Designing a nanobody against a LytTR family domain

The target is a LytTR family DNA-binding domain-containing protein from an unclassified Nesterenkonia, possibly just one domain of it. The site spans strands, neighboring loops and the helical end of the chain.

Target sequence: MQKDGRTMLVDGDSIVYASAARGYSSLKLGDERVLVSFSLNELERRLQGHFFRVHRSYLVNLRYVRELVPDFRGALVLVMNDRQRSRVEVSRRHARELRRRLGV

Starting nanobody, the first lead: QVQLQESGGGLVQPGGSLRLSCAASGRDDLTNYMGWFRQAPGKGREFVASIHEISGSTDYTDSVKGRFTISRDNAKNTMYLQMNNLKPEDTATYYCARLLFLRIYGRGPRYAHWGQGTQVTVSS

The two are predicted to dock like this:
């Protein structure tokens, strides 16, 4: 993983989720956010295993999911197991794929 | 195939201590938590404690906070529940479990793997 034109090694297990940020991606690393020069599409290809695209704007490490709940409109939301209990919306398109992957 | 084997249950007097162990074997790439549940006669199975397999963060039901400590030895793939200051109300069959999520709307326990249980009895 790279950050701001410098080479930086990021442990994949430390990434809670990634979000799109105008030509960059914002990685949630425990309690911190780090910008990297990869798009979510590039991160999705490079990060394998437990990472799953849940929204055009979100790539999630399923190992860090705490809860799977609906929001007030019935849309699926992942509550992450970080201190902030980050909430990540799952798009309707990706919700079908996610349910199949998890058997729910 | 995930297999879970509990040990460490027994009979103890009020105020005493026990340490439960749960040895896990097999791999399930989808489970993210290990936990302890208990079931007293005539009651449903209730959550006691959980530990997140990556971060090590823990959760406890209120009635055991300050008395019970969940821990994990990653090298041995074994989870422990240290139970101190035991009370008669703690009497139950204790089950270890591997869980995908701590809370799932509308889905059954297909993502949970359970042990066979170990009896804890707290009595004079």
């Amino acid at each position: 993983m790279q950050k701001d034109g410098r080479t930086m090694l990021v442990d994949g297990d430390s990434i809670v989720y990634a979000s799109a940020a105008r030509g960059y991606s914002s990685l949630k690393l425990g309690d911190e956010r780090v910008l990297v020069s990869f798009s979510l599409n590039e991160l999705e290809r490079r990060l394998q295993g437990h990472f799953f695209r849940v929204h055009r704007s979100y790539l999630v490490n399923l190992r860090y999911v705490r809860e799977l709940v609906p929001d007030f409109r019935g849309a699926l939301v992942l509550v992450m197991n970080d201190r902030q209990r980050s909430r990540v919306e799952v798009s309707r398109r990706h919700a079908r794929e996610l349910r199949r992957r998890l058997g729910v | 195939q995930v297999q879970l084997q509990e040990s460490g249950g027994g009979l103890v007097q009020p105020g005493g201590s026990l340490r439960l162990s749960c040895a896990a074997s097999g791999r399930d790439d989808l489970t993210n938590y290990m936990g302890w549940f208990r079931q007293a006669p005539g009651k449903g199975r209730e959550f006691v404690a959980s530990i997140h397999e990556i971060s090590g963060s823990t959760d406890y039901t209120d009635s055991v906070k300050g008395r019970f400590t969940i821990s994990r030895d990653n090298a041995k793939n074994t989870m422990y529940l240290q139970m101190n200051n035991l009370k008669p109300e703690d009497t139950a069959t204790y089950y270890c479990a591997r869980l995908l999520f701590l809370r799932i709307y509308g889905r059954g326990p297909r993502y949970a793997h359970w042990g066979q249980g170990t009896q804890v009895t707290v009595s004079s």

Both chains are numbered sequentially, without an antibody numbering scheme, and all mutations are in the nanobody. Every structure is a computational prediction, and every outcome is computed by scoring the predicted interface, not measured.

1. Problem: What does L30I, a change of branching in CDR1, do? Solution: It scores about level with the current lead, which stays. Leucine grazes target R101 and isoleucine grazes target L102, so little seems to be at stake between them.

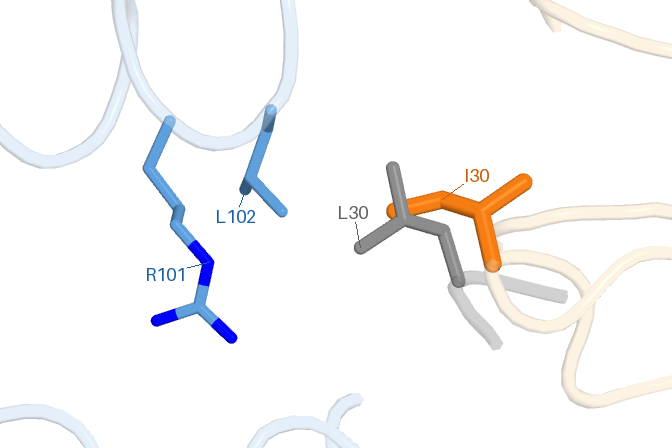
L30I near target R101 and L102, with the old side chain gray, the new one orange and target residues blue. In every panel, a dashed line is a polar contact in that particular model; some don't hold up in repeat predictions, and the text doesn't count them.

2. Problem: How does N32I fare, making a polar CDR1 residue hydrophobic? Solution: The predicted effect is strongly negative. Asparagine hydrogen-bonds to target R63 and the backbone of target L62, and rests against R63. Isoleucine's side chain cannot hydrogen-bond, and the variant has no reliable pose.

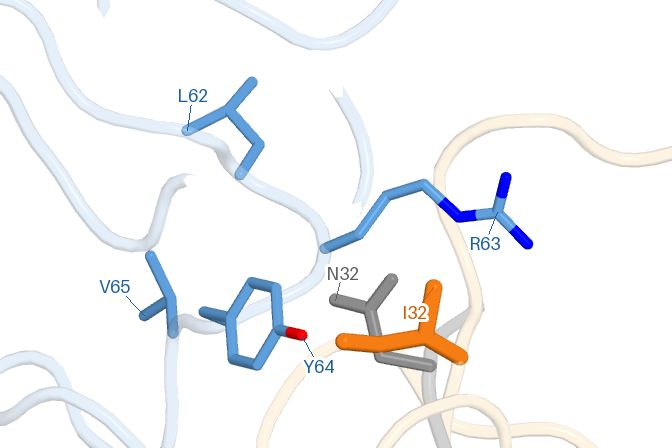
N32I beside target L62, R63, Y64 and V65.

3. Problem: What about lysine there, N32K? Solution: It scores below the current lead, again with an uncertain pose. Lysine can donate hydrogen bonds, but is long and positive beside target R63. Both variants suggest that a compact amide suits this spot.

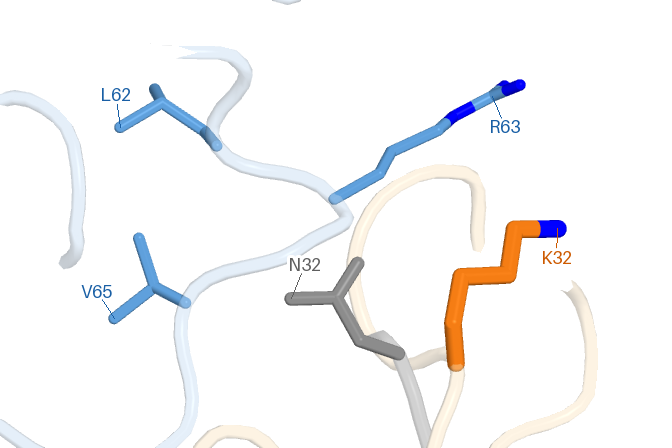
N32K beside target L62, R63 and V65.

4. Problem: What follows from L102D, an acid in CDR3? Solution: It is expected to hurt greatly. The nanobody's leucine lies against target R66, and their backbones hydrogen-bond. Aspartate might attract that arginine, yet no dependable pose emerges, perhaps because it is too short to cover R66.

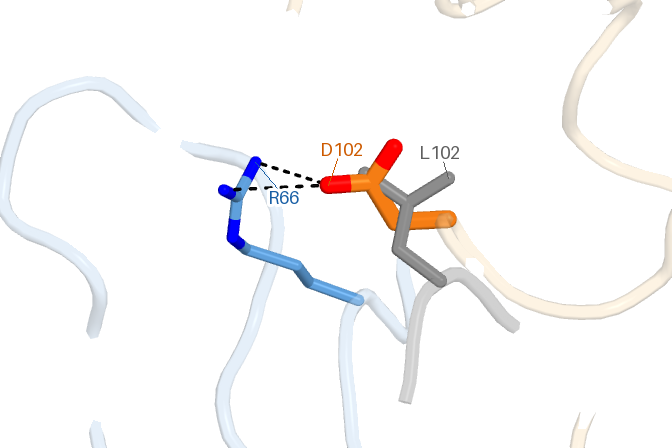
L102D beside target R66.

5. Problem: How does I54P, a proline in CDR2, compare? Solution: It scores far above the current lead and replaces it. Proline rests on target R63 and Y64 as isoleucine did. Nanobody S55 gains packing on target Y64, and Y33 on target V65, though N32 loses its bond to target L62. Proline may hold the loop in a shape that fits.

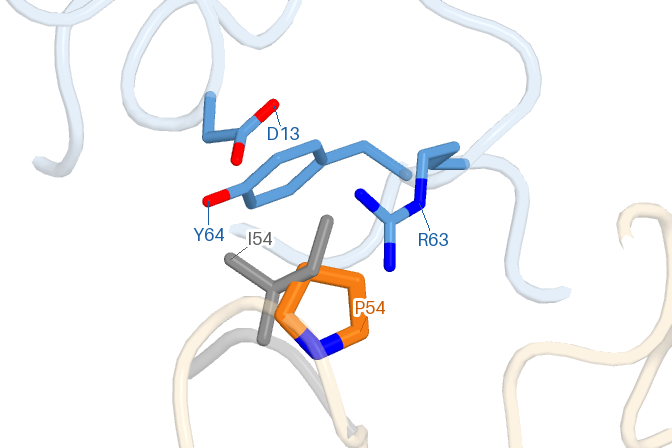
I54P with target D13, R63 and Y64.

6. Problem: And a proline in CDR3, F101P? Solution: The predicted effect is large and negative, with no trustworthy pose. Phenylalanine sits against target V65, L68 and L102, a hydrophobic patch that proline probably cannot fill.

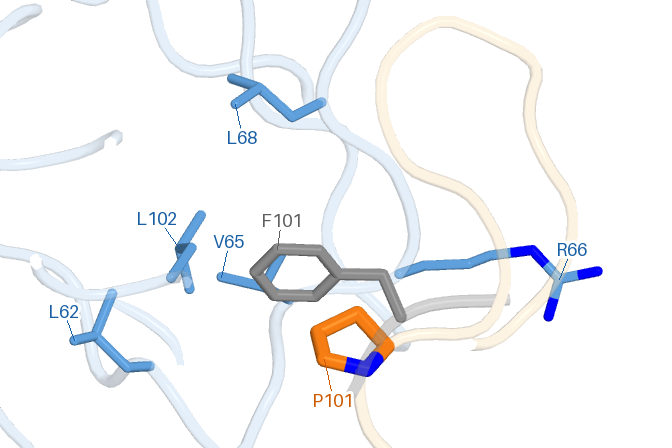
F101P among target L62, V65, R66, L68 and L102.

7. Problem: What happens when R107S removes a CDR3 charge? Solution: The score hardly moves, and the I54P design remains the current lead. Neither residue keeps a lasting hold on the target, which probably explains the tolerance.

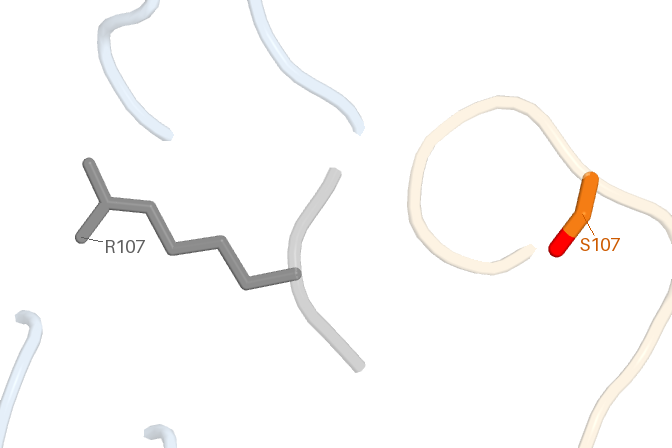
R107S, with the old binder laid onto the new pose and no target residue near enough to draw.

8. Problem: What does a positive charge in CDR3, L102R, bring? Solution: It is expected to help greatly, and I54P/L102R becomes the current lead. Arginine keeps leucine's backbone bond and packing with target R66, despite their like charges. In CDR1, N32 bonds to the backbones of target L62 and R63, and D29 to target H50, while Y33 lets go of target V65. These shifts may contribute, but the local contacts do not explain the gain.

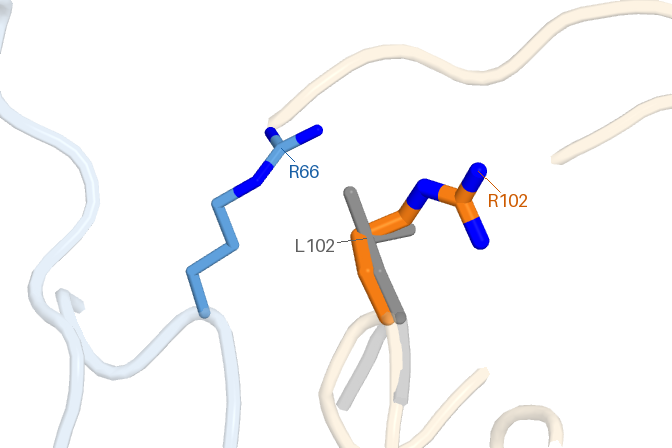
L102R beside target R66.

9. Problem: How does D59W fare, putting a bulky ring in CDR2? Solution: It scores far below the current lead. Aspartate forms a salt bridge with target R66. Tryptophan gives up that pairing and may crowd the site, and the pose becomes uncertain.

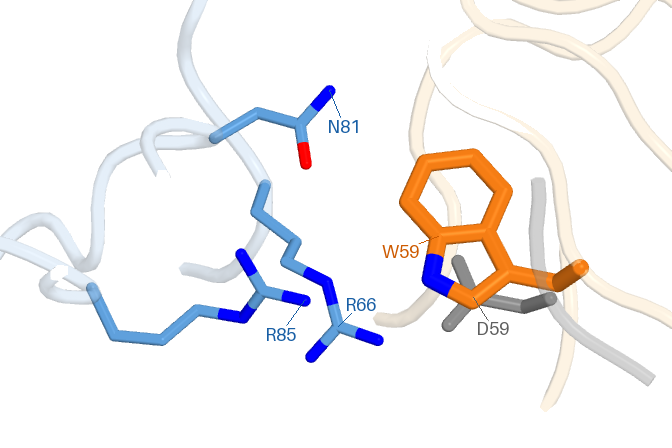
D59W with target R66, N81 and R85.

10. Problem: What comes of arginine in CDR2, P54R? Solution: A strongly negative effect is predicted, and no reliable pose remains. Proline packs against target R63 and Y64. Arginine probably loosens the loop while bringing positive charge toward R63.

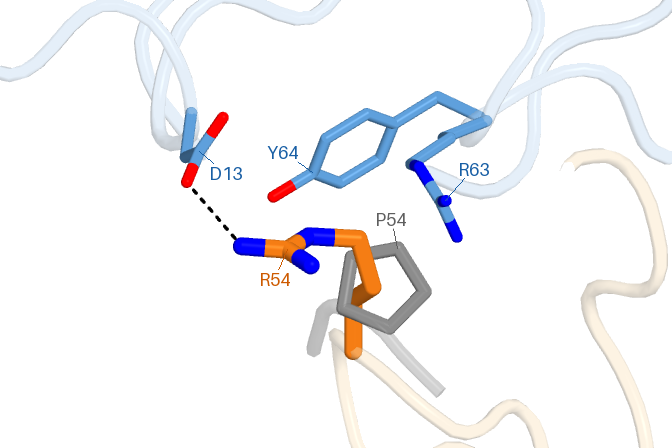
P54R with target D13, R63 and Y64.

11. Problem: What if Y105D trades a CDR3 ring for an acid? Solution: The variant is expected to hurt badly. Tyrosine covers target L68, P70 and V104. Aspartate keeps the backbone bond to L68 and gains a salt bridge with target R99, but this apparently cannot repay the lost packing.

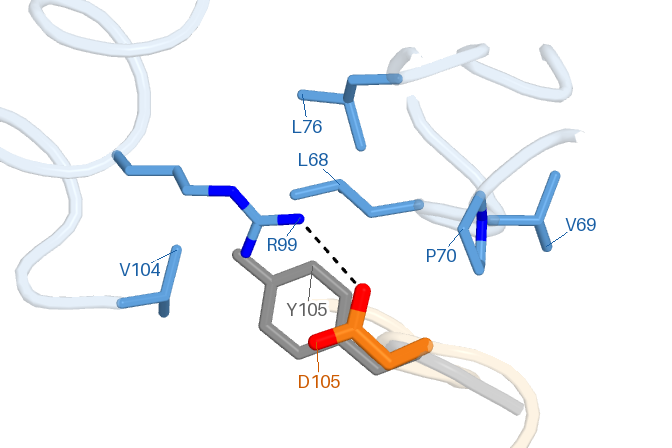
Y105D among target L68, V69, P70, L76, R99 and V104.

12. Problem: Does I104V, one carbon fewer in CDR3, register? Solution: It scores far below the current lead. Isoleucine packs against target L68, whereas valine only brushes it, and nanobody D29 loses its bond to target H50. The extra reach seems to matter.

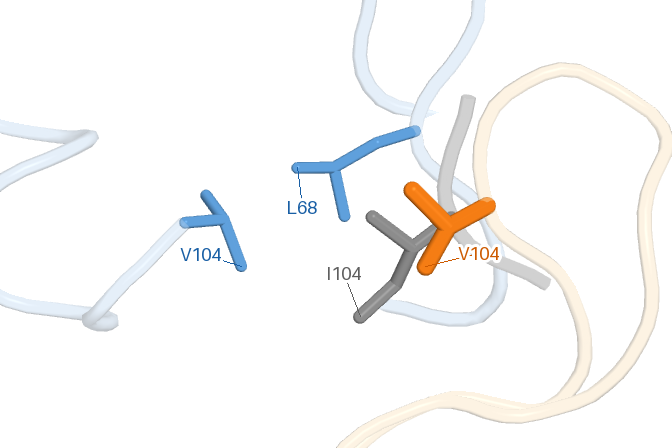
I104V with target L68 and V104.

13. Problem: What does the isomer swap L100I do in CDR3? Solution: The predicted effect is strongly negative. Leucine rests on target L102, while isoleucine merely skims it and target V65. Nanobody N32 also loses bonds to the target backbone. Branching nearer the main chain probably spoils the fit.

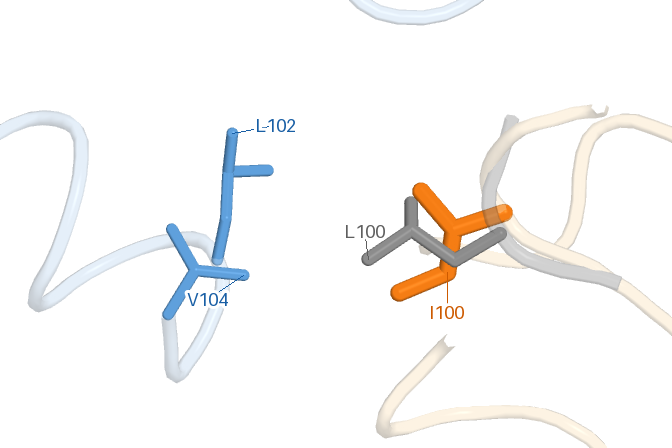
L100I with target L102 and V104.

14. Problem: How does proline fare in CDR1, as Y33P? Solution: It is expected to hurt severely. Tyrosine lies against target R66 and hydrogen-bonds to target N81. Proline lacks both its reach and its hydroxyl, which may be why no dependable pose appears.

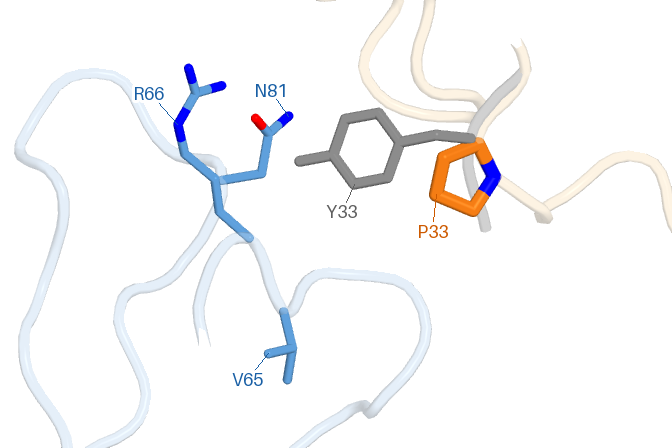
Y33P laid onto the earlier design's pose, with target V65, R66 and N81.

15. Problem: What about a polar residue in CDR1, L30N? Solution: It scores far below the current lead. In this lead, leucine packs on target L102; asparagine makes no lasting contact, and neighboring D29 and N32 lose backbone bonds to the target. Since isoleucine was tolerated earlier, hydrophobic character seems to be what counts.

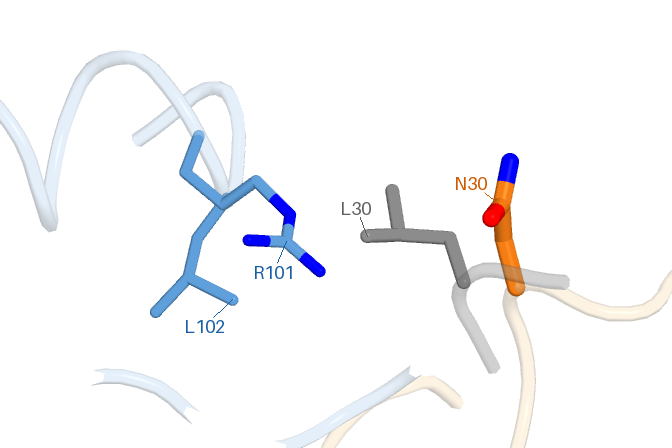
L30N near target R101 and L102.

16. Problem: What follows when E53V removes an acid from CDR2? Solution: The predicted effect is large and negative. Both residues only graze target R63, so direct contacts explain little. Nanobody S55 loses its bond to target N81, and glutamate may also offer general attraction to this arginine-rich face.

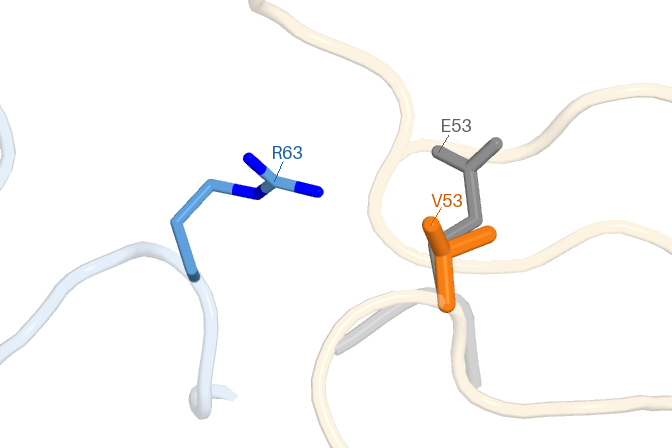
E53V beside target R63.

17. Problem: What does dropping a CDR3 hydroxyl, Y105F, do? Solution: It is expected to hurt greatly. Phenylalanine keeps neither tyrosine's backbone bond to target L68 nor its packing on L68, P70 and V104. A ring alone appears insufficient, though no modelled hydroxyl bond explains why.

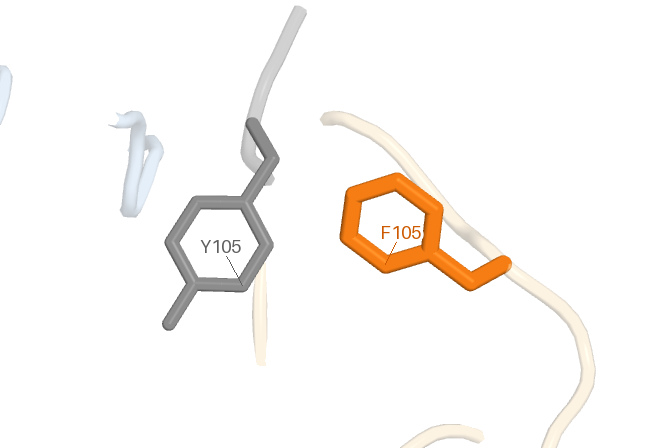
Y105F, with the old binder laid onto the new pose and no target residue near enough to draw.

18. Problem: How does R102Q, a neutral replacement in CDR3, compare? Solution: It scores far below the current lead. Glutamine keeps the backbone bond and packing with target R66 and removes the like-charge pairing, yet nanobody N32 and S55 lose bonds to target L62 and N81, respectively. Why arginine is preferred remains unclear.

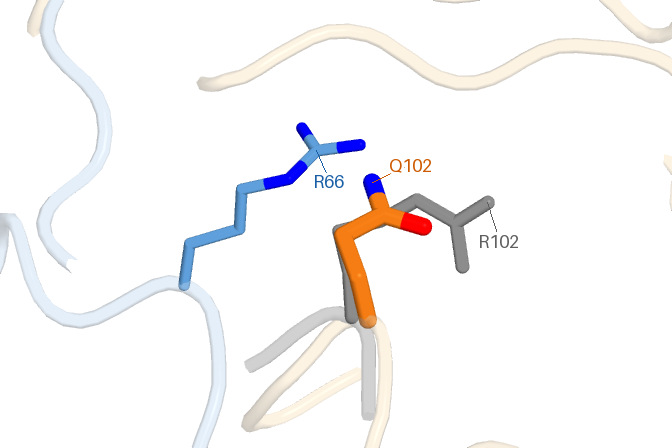
R102Q beside target R66.

The best design overall is I54P/L102R, which scores far above the start and has a confidently predicted interface.

Final sequence: QVQLQESGGGLVQPGGSLRLSCAASGRDDLTNYMGWFRQAPGKGREFVASIHEPSGSTDYTDSVKGRFTISRDNAKNTMYLQMNNLKPEDTATYYCARLLFRRIYGRGPRYAHWGQGTQVTVSS

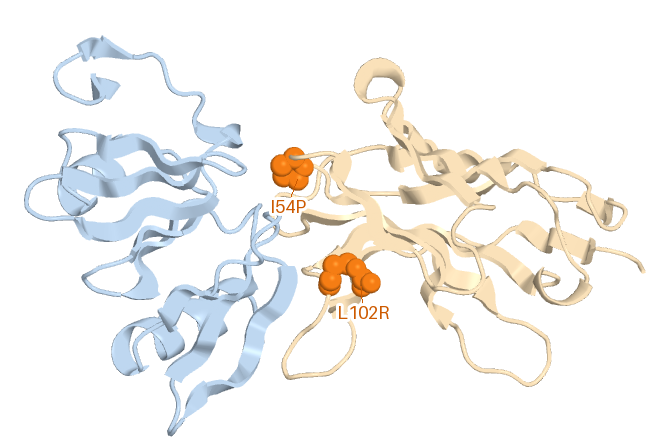
The final complex, with the target pale blue, the nanobody pale orange and side chains differing from the start as orange spheres.

What does this target want? The predictions favor a CDR3 whose residues 102, 103 and 105 hydrogen-bond along the backbone of target R66 and L68, with arginine at 102 and R103 paired with target E67. They favor well-fitted hydrophobic side chains, L30, L100, F101 and I104, against target V65, L68 and L102, and tyrosine at 105 over target P70.

In CDR1 and CDR2, they favor a compact amide at 32 for the target's backbone from L62 to V65, tyrosine at 33 reaching target N81, proline at 54 against target R63 and Y64, and acids at 53 and 59, the latter paired with target R66. Nanobody position 107 appears tolerant.

The predictions disfavor shrinking the CDR3 hydrophobic side chains or changing their branching, proline at 33 or 101, positive charge at 32 or 54, and aspartate at 102 or 105, even with a target arginine nearby.